# Substitutions in a minibinder against Nosema nucleolar essential protein 1

A phenylalanine on a helix of Nosema nucleolar essential protein 1 lies at the center of the site addressed by this 71-residue minibinder.

Target sequence: MTFLTVILKNSEILKKNDAFYKTHRSLKILLTSPLAKTSYLRVILHTSSNVMIELNSKLDIPSDIDEYSEMMEYLSKRMKLKTSDNKILAKVVKSKIEEHLDPNTYKIGLSPEGKQLTIDNSENVSYSVFINVDKEKEMNYEVEYNIRVSDYELGIDHSLFRLVNLFEKAYEIF

Starting binder sequence: MSLLEQLRAGKLLSYREAQDLYDEMLENGPPPPSEDPPPGFTIEEYEAKQARWYDDMIEFRAEFYKQRAAQ

Modelled complex:
Amino acid sequence: MTFLTVILKNSEILKKNDAFYKTHRSLKILLTSPLAKTSYLRVILHTSSNVMIELNSKLDIPSDIDEYSEMMEYLSKRMKLKTSDNKILAKVVKSKIEEHLDPNTYKIGLSPEGKQLTIDNSENVSYSVFINVDKEKEMNYEVEYNIRVSDYELGIDHSLFRLVNLFEKAYEIF
Amino acid sequence: MSLLEQLRAGKLLSYREAQDLYDEMLENGPPPPSEDPPPGFTIEEYEAKQARWYDDMIEFRAEFYKQRAAQ
């Protein structure tokens, strides 16, 4: 089964700066998608302060910004979000990103100058897409190659909608 | 009437029609997919159009599935 992992680099969950609001919008795009609802998608936050958070595709991201902020504050203090039946919806992790990726995953970024991706849905193929939330900061991760979702440099919202749509079409999910 | 408004009013779409229209919304986002406002827009007008487009993209597929589940 092909997996898509989206890694949001330079994300922000506590300080309400521009990256904080972009992180919130990015999570809404990703986690409300049909791709997330079928569990083909995993999301990892890698914050500017070097905190890593794994998010389950079932996590419901509050649309209200104050509720979202409270959820993220709770997560940062408790290290986990769980359901009443102990199913983990989010957890803070302290290891290197590579320890959370499939050994054979393609590690890719987005660029207008990147390759047009034909998604390989062969057994044991997975993709890990690194997205920089804060363009004023370096991503500090060397991807294997970039893919093109548009001929133009797009804002993060457009890029994520196109990315998710690309994978949804490849997996015949709508 | 927007596509989302038509869905909320009970218009039934096939999966193919929904996919084609979603692709159109994605490709033709109002305003164009760029970071800078076009000439003649205030920053506030442009941000409002982008925010509306963002909301419409998320809500379209949710509303489509909600209505099909009600069938």

That residue, target F161, initially meets L26 of binder helix 2 and W53, Y54, M57 and I58 of helix 3. Both helices also reach the target's terminal F174, and the loop between them passes target L154 and H158. All structures and outcomes are computed by comparing predicted complexes, and none is measured. Each design is built on and compared with the best so far, called the working design.

## 1. D23Y/W53Y/I58Y

D23Y/W53Y/I58Y is predicted to bind far more loosely than the starting design. Binder D23 originally hydrogen-bonds to target N165 and pairs with K169, while binder W53 and I58 pack on target F161. The tyrosines remove a charge and reshape that packing, and no reliable complex emerges. Their individual effects cannot be separated.

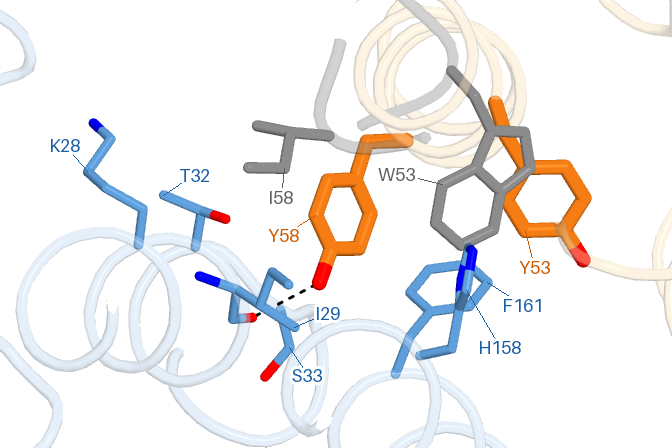
Binder I58Y and W53Y near target I29, H158 and F161, with old side chains gray, new ones orange and target residues blue. Here and below, any dashes link polar atoms that lie close in one sampled model; the text follows the consensus of the predictions, so the two can differ.

## 2. P33D/M57K/I58F

For the binder carrying P33D/M57K/I58F, predicted association is strongly disfavored. Binder loop residue P33 normally rests on target L154 and H158, and binder M57 and I58 on target F161. The variant has no dependable placement. A lysine in a hydrophobic contact, with a bulkier neighbor, is a plausible cause.

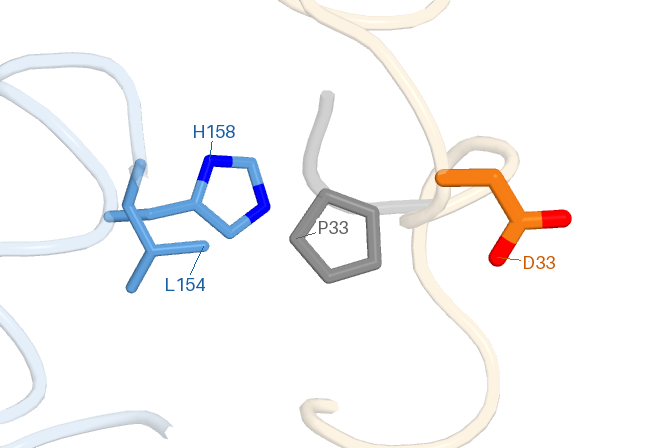
Binder P33D near target L154 and H158, with the variant laid onto the earlier pose.

## 3. P33D/I58L/R61I

The predicted change in binding for P33D/I58L/R61I is an increase. Binder D33 gives up the proline's packing and only grazes target E153 and G155, while binder L58 stays on target F161. Binder I61 keeps target P34 but loses the arginine's contact with F174 and salt bridge to E168.

Elsewhere, binder Y22 gains a hydrogen bond to the target F161 backbone, the binder L26 backbone gains one to target R162, and binder F60 reaches target F174. Binder Y65 loses its bond to the F174 backbone. Aliphatic side chains may let the helices settle more favorably, though no single substitution can be credited. All three enter the working design.

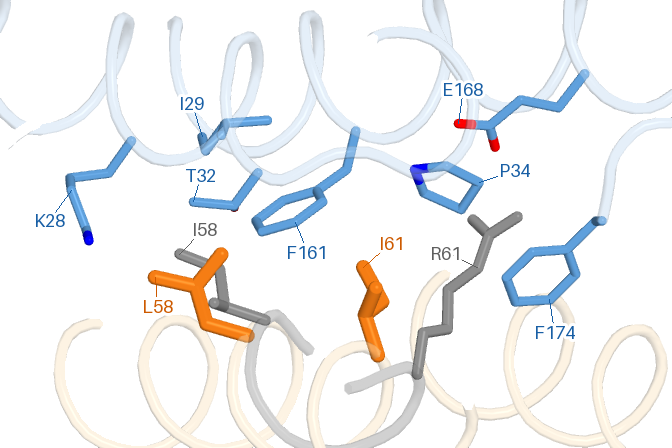
Binder R61I and I58L near target P34, F161, E168 and F174.

## 4. Q19Y/W53Y/Y54N

Q19Y/W53Y/Y54N is expected to bind much more weakly than the working design. In helix 2, binder Q19 hydrogen-bonds to target N165 and lies against K169 and F174. Binder Y54 packs on target R25, I29, D157 and F161 and bonds to the R25 backbone. Shrinking both Y54 and W53 may remove too much packing, but the variant's position is too uncertain to tell.

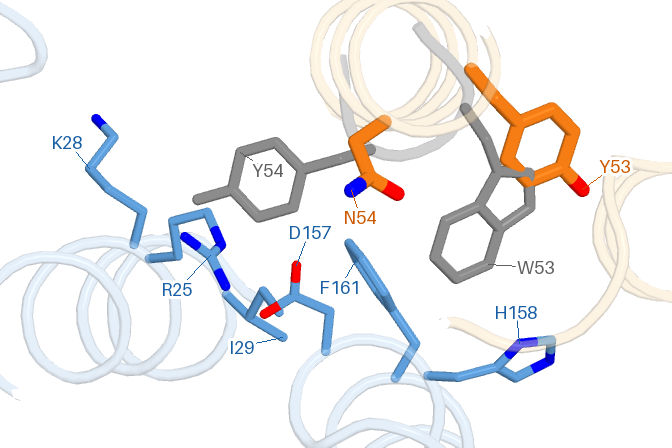
Binder Y54N and W53Y near target R25, I29, H158 and F161, with the variant laid onto the earlier pose.

## 5. D23L

With D23L, modelled association is disfavored relative to the working design. The binder aspartate forms a salt bridge with target K169, whereas leucine merely brushes N165 and K169. The hydrogen bonds from binder Y22 and L26 to target F161 and R162 also disappear, suggesting that the charge pair helps position helix 2.

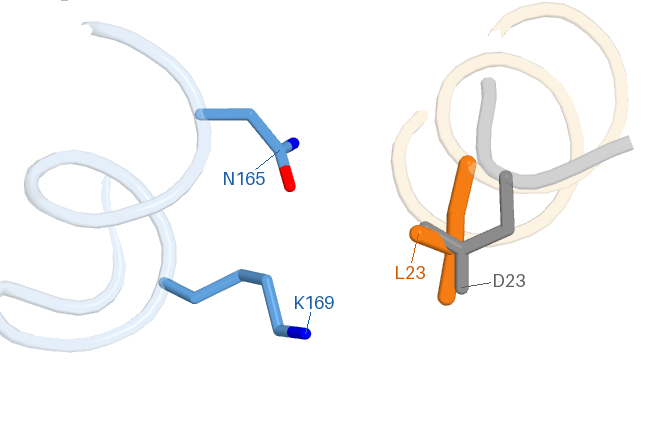
Binder D23L near target N165 and K169.

## 6. G29L/W53Y

For G29L/W53Y, the computed change in binding is a large decrease. Binder G29, in the loop, hardly meets target H158, while binder W53 packs on both H158 and F161. No credible complex results. Every design containing W53Y has fared this way, which casts suspicion on it, although losing a flexible glycine could also matter.

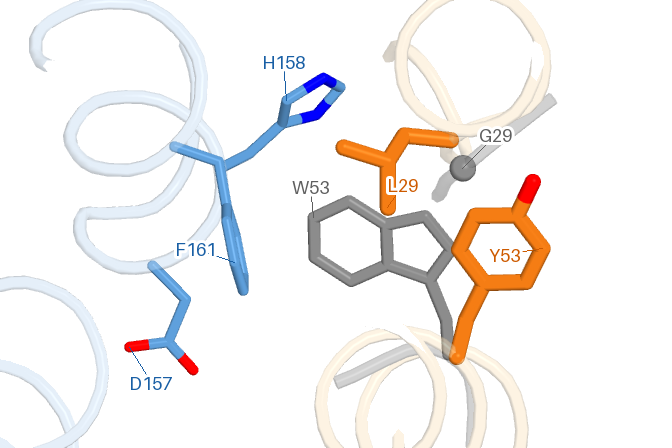
Binder W53Y and G29L near target D157, H158 and F161.

## 7. P32H/W53L/Y54S

P32H/W53L/Y54S is indistinguishable from the working design in predicted affinity. Binder H32, like the proline, only skims the target loop around E153. Binder L53 keeps target H158 but loses F161. Binder S54 trades the tyrosine's broad contacts for packing and a hydrogen bond with target D157, and binder L58 now reaches target I29.

These new contacts may compensate, so neither aromatic residue appears indispensable in every context. The substitutions are not retained.

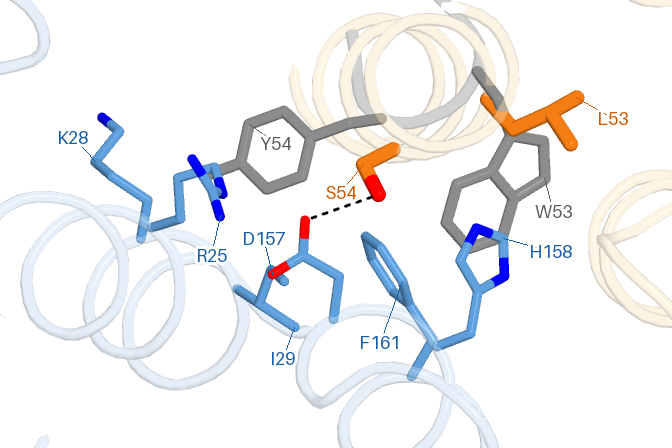
Binder Y54S and W53L near target R25, I29, D157, H158 and F161.

## 8. P31K

For the binder carrying P31K, predicted association is favored over the working design. Binder P31 has no lasting target contact. The lysine lies along target Y152, L154 and H158, and its backbone hydrogen-bonds to that of G155. Unlike proline, lysine has a backbone NH to donate and a long chain to pack, which may explain the gain.

Binder E35 also pairs with target K22, although it approaches the like-charged D18, and the binder L26 bond to target R162 is lost. P31K joins the working design.

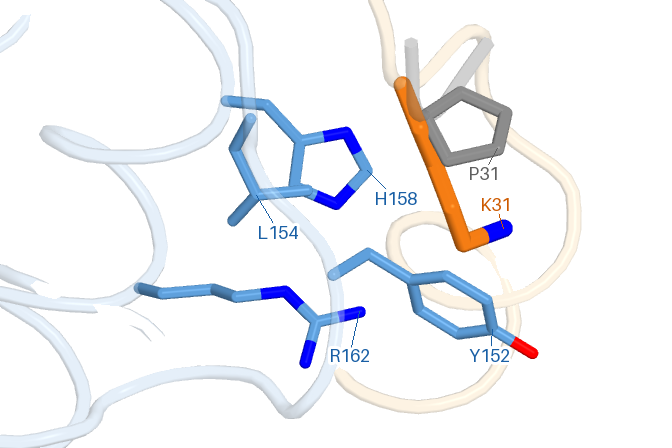
Binder P31K near target Y152, L154, H158 and R162.

## 9. Q50R/F64Y

Q50R/F64Y gives an increase in computed binding. In helix 3, binder Q50 makes no steady contact, whereas R50 forms a salt bridge with target D157 and packs on R25 despite their shared charge. Binder Y64 meets target F174 as the phenylalanine does, and binder I61 gains target F161. The salt bridge is the most evident explanation, but neither substitution is tested alone. Both are carried forward.

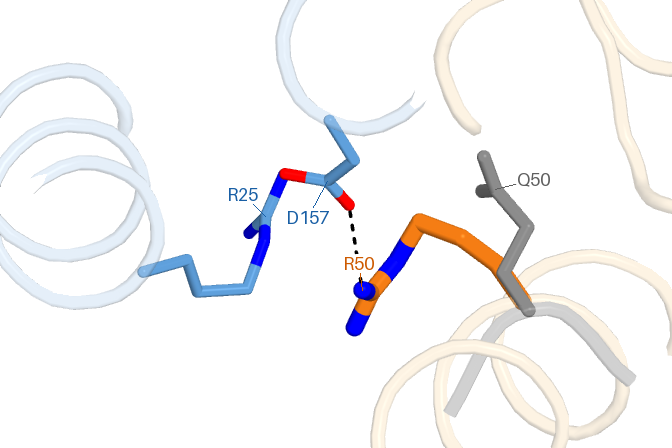
Binder Q50R near target R25 and D157.

## 10. Y54F/I61L/Y65F

Y54F/I61L/Y65F is predicted to bind more loosely than the working design. Binder F54 preserves the ring's packing and adds target K28, but cannot hydrogen-bond to the R25 backbone. Binder L61 keeps target F161 and loses P34, while binder F65 keeps target P34 and loses K37. New packing by binder L26 and D33 apparently does not offset these combined losses.

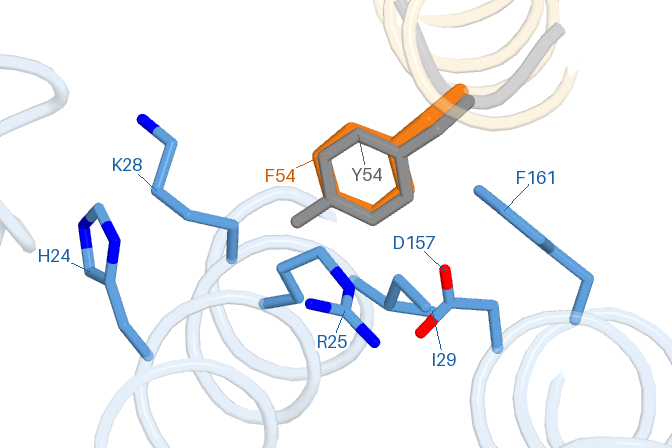
Binder Y54F near target R25, K28, I29, D157 and F161.

## 11. K31H/Y54A

With K31H/Y54A, modelled association is strongly disfavored. Binder H31 preserves the lysine's packing and backbone bond to target G155, but binder A54 scarcely reaches target R25 and F161. Binder Y22 and R50 lose packing and binder D33 loses its bond to the target I156 backbone, although binder E47 gains a salt bridge with target R25.

Position 54 is the likelier cause. Alanine supplies neither the tyrosine's surface nor the hydrogen bond that serine makes in design 7.

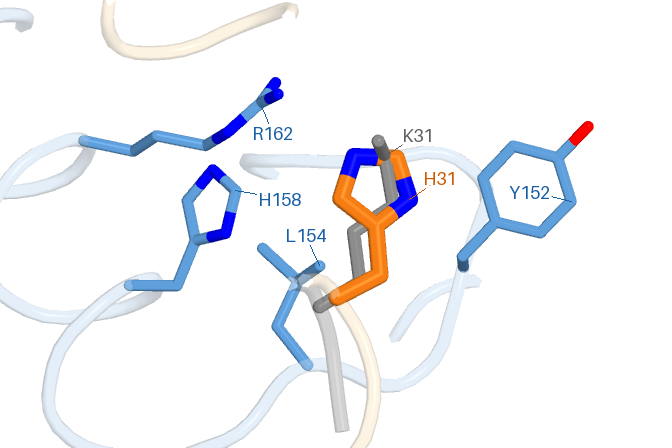
Binder K31H near target Y152, L154, H158 and R162.

## 12. Y22F

The predicted change in binding for Y22F is a decrease. The binder ring in helix 2 still packs on target F161, N165 and F174, but without its hydroxyl it cannot bond to the F161 backbone. That bond therefore appears valuable, and a new one from binder Y64 to the target F174 backbone does not make up for it.

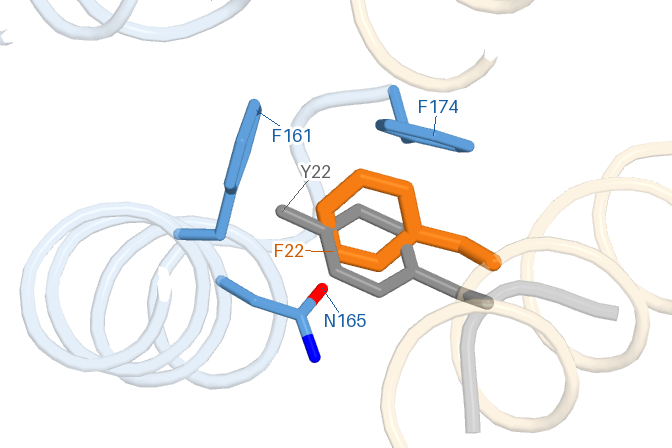
Binder Y22F near target F161, N165 and F174.

## 13. M57V

M57V is expected to bind far more weakly than the working design. Binder V57 still touches target F161, but binder Y22 loses its hydrogen bond there, binder R50 no longer packs on target R25, and binder K31 nears the like-charged target R162. The short, branched valine may fill the space less well than methionine and shift the surrounding interface.

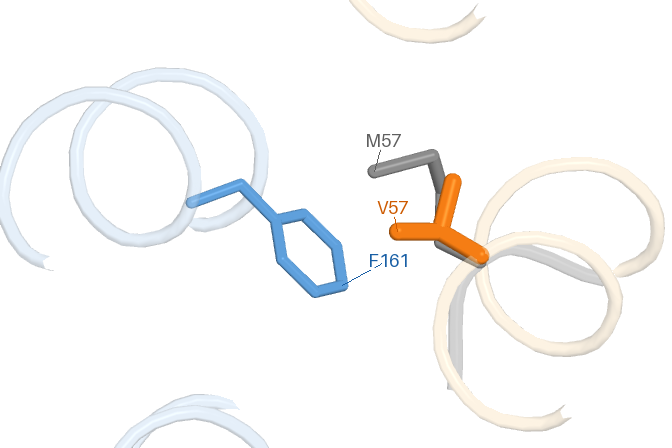
Binder M57V beside target F161.

## 14. Y65E

For the binder carrying Y65E, predicted association is disfavored. Late in helix 3, binder Y65 packs on target P34 and K37. Glutamate gains a salt bridge with K37 but gives up P34. Binder D33 also loses its bond to target I156, and binder R50 its packing on target R25. A charge pair at this edge seems a poor exchange for the ring.

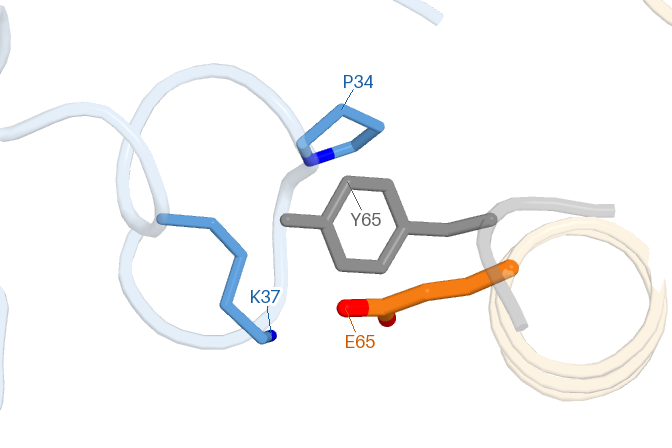
Binder Y65E near target P34 and K37.

## 15. P30Q/P32L

P30Q/P32L gives a large decrease in computed binding. The binder P30 backbone hydrogen-bonds to target H158, whereas Q30 bonds to S150 and R162 and packs on Y152 and L154. Binder L32 makes no sustained contact. Binder D33 gains contacts, but binder K31 loses its hold on target L154 and G155, and binder Y22 its packing on target F161. Removing both prolines may disturb the loop shape that presents K31.

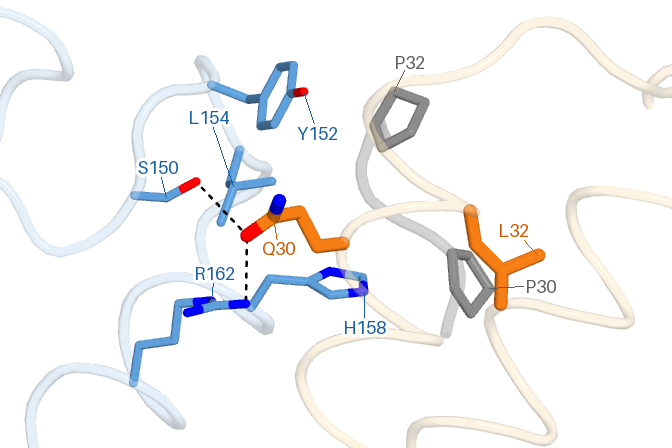
Binder P30Q and P32L near target S150, Y152, L154, H158 and R162, with the old binder laid onto the new pose.

## 16. P30R/M57P

P30R/M57P is predicted to bind much more loosely than the working design. It alters the binder loop at target H158 and replaces the methionine on target F161, leaving no trustworthy complex to inspect. Proline is likely to distort helix 3, though the arginine may contribute as well.

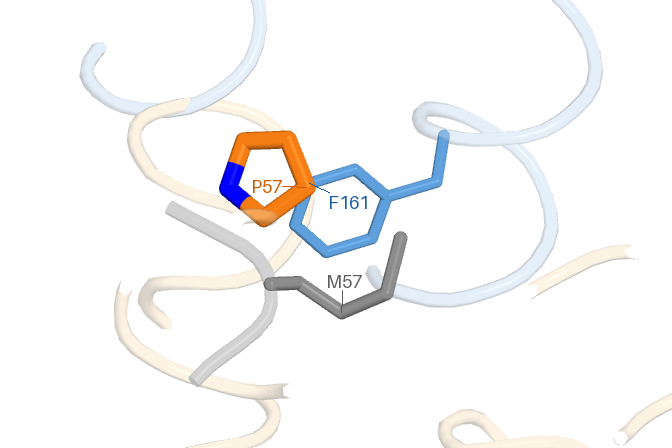
Binder M57P beside target F161, with the variant laid onto the earlier pose.

## 17. Q19L/Y64E

With Q19L/Y64E, modelled association is strongly disfavored. Binder Q19 and Y64 both pack on target F174, with Q19 also touching K169. The variant cannot be placed with confidence. Exchanging a ring for a negative charge near the target's C-terminus may be costly, but the effect of Q19L is unresolved.

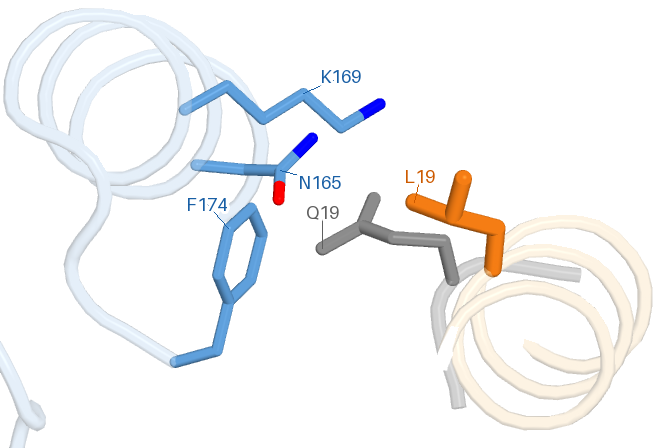
Binder Q19L near target N165, K169 and F174.

## 18. W53H

For W53H, the predicted change in binding is a large decrease. Binder W53 spans target D157, H158 and F161, and histidine alone is enough to leave the complex poorly defined. Together with the tyrosine variants and the leucine tolerated in design 7, this suggests that hydrophobic character matters more here than aromaticity.

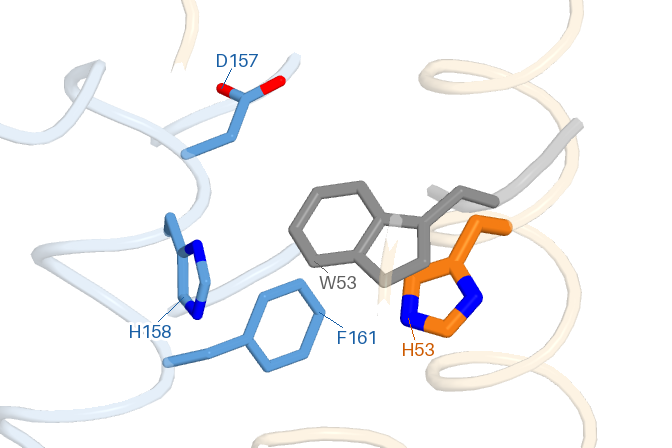
Binder W53H near target D157, H158 and F161.

## Final design and target preferences

The best design overall is design 9, which carries P31K/P33D/Q50R/I58L/R61I/F64Y and is predicted to bind far better than the start, with a confidently modelled interface.

Final binder sequence: MSLLEQLRAGKLLSYREAQDLYDEMLENGPKPDSEDPPPGFTIEEYEAKRARWYDDMLEFIAEYYKQRAAQ

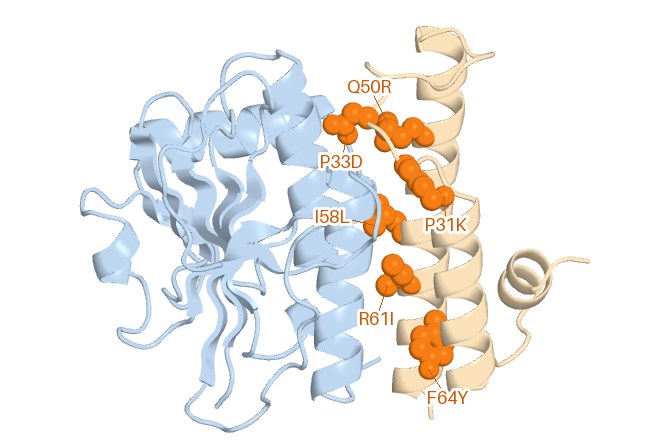
The final complex, with the target pale blue, the binder pale orange and side chains that differ from the start as orange spheres.

The predictions favor a hydrophobic cluster around target F161: tryptophan at binder position 53, methionine at 57, and aliphatic residues at 58 and 61. Tyrosines at binder 22 and 54 combine packing with hydrogen bonds to the target backbone, although serine at 54 is tolerated in one combination. Aromatic residues at binder 60 and 64 cover target F174, and binder Y65 covers target P34 and K37.

Around this cluster, the favored design pairs binder D23 with target K169, binder R50 with target D157, and binder D33 with target K22 and K135. In the binder loop, position 31 appears to need a backbone able to bond to target G155 and a side chain that lies along L154 and H158.

The predictions argue against polar rings at binder 53, shortening M57, removing the Y22 hydroxyl or D23 charge, and placing glutamate at 65. With less certainty, since they occur only in combinations, they also disfavor aromatics at 58, alanine at 54, glutamate at 64 and replacement of P30.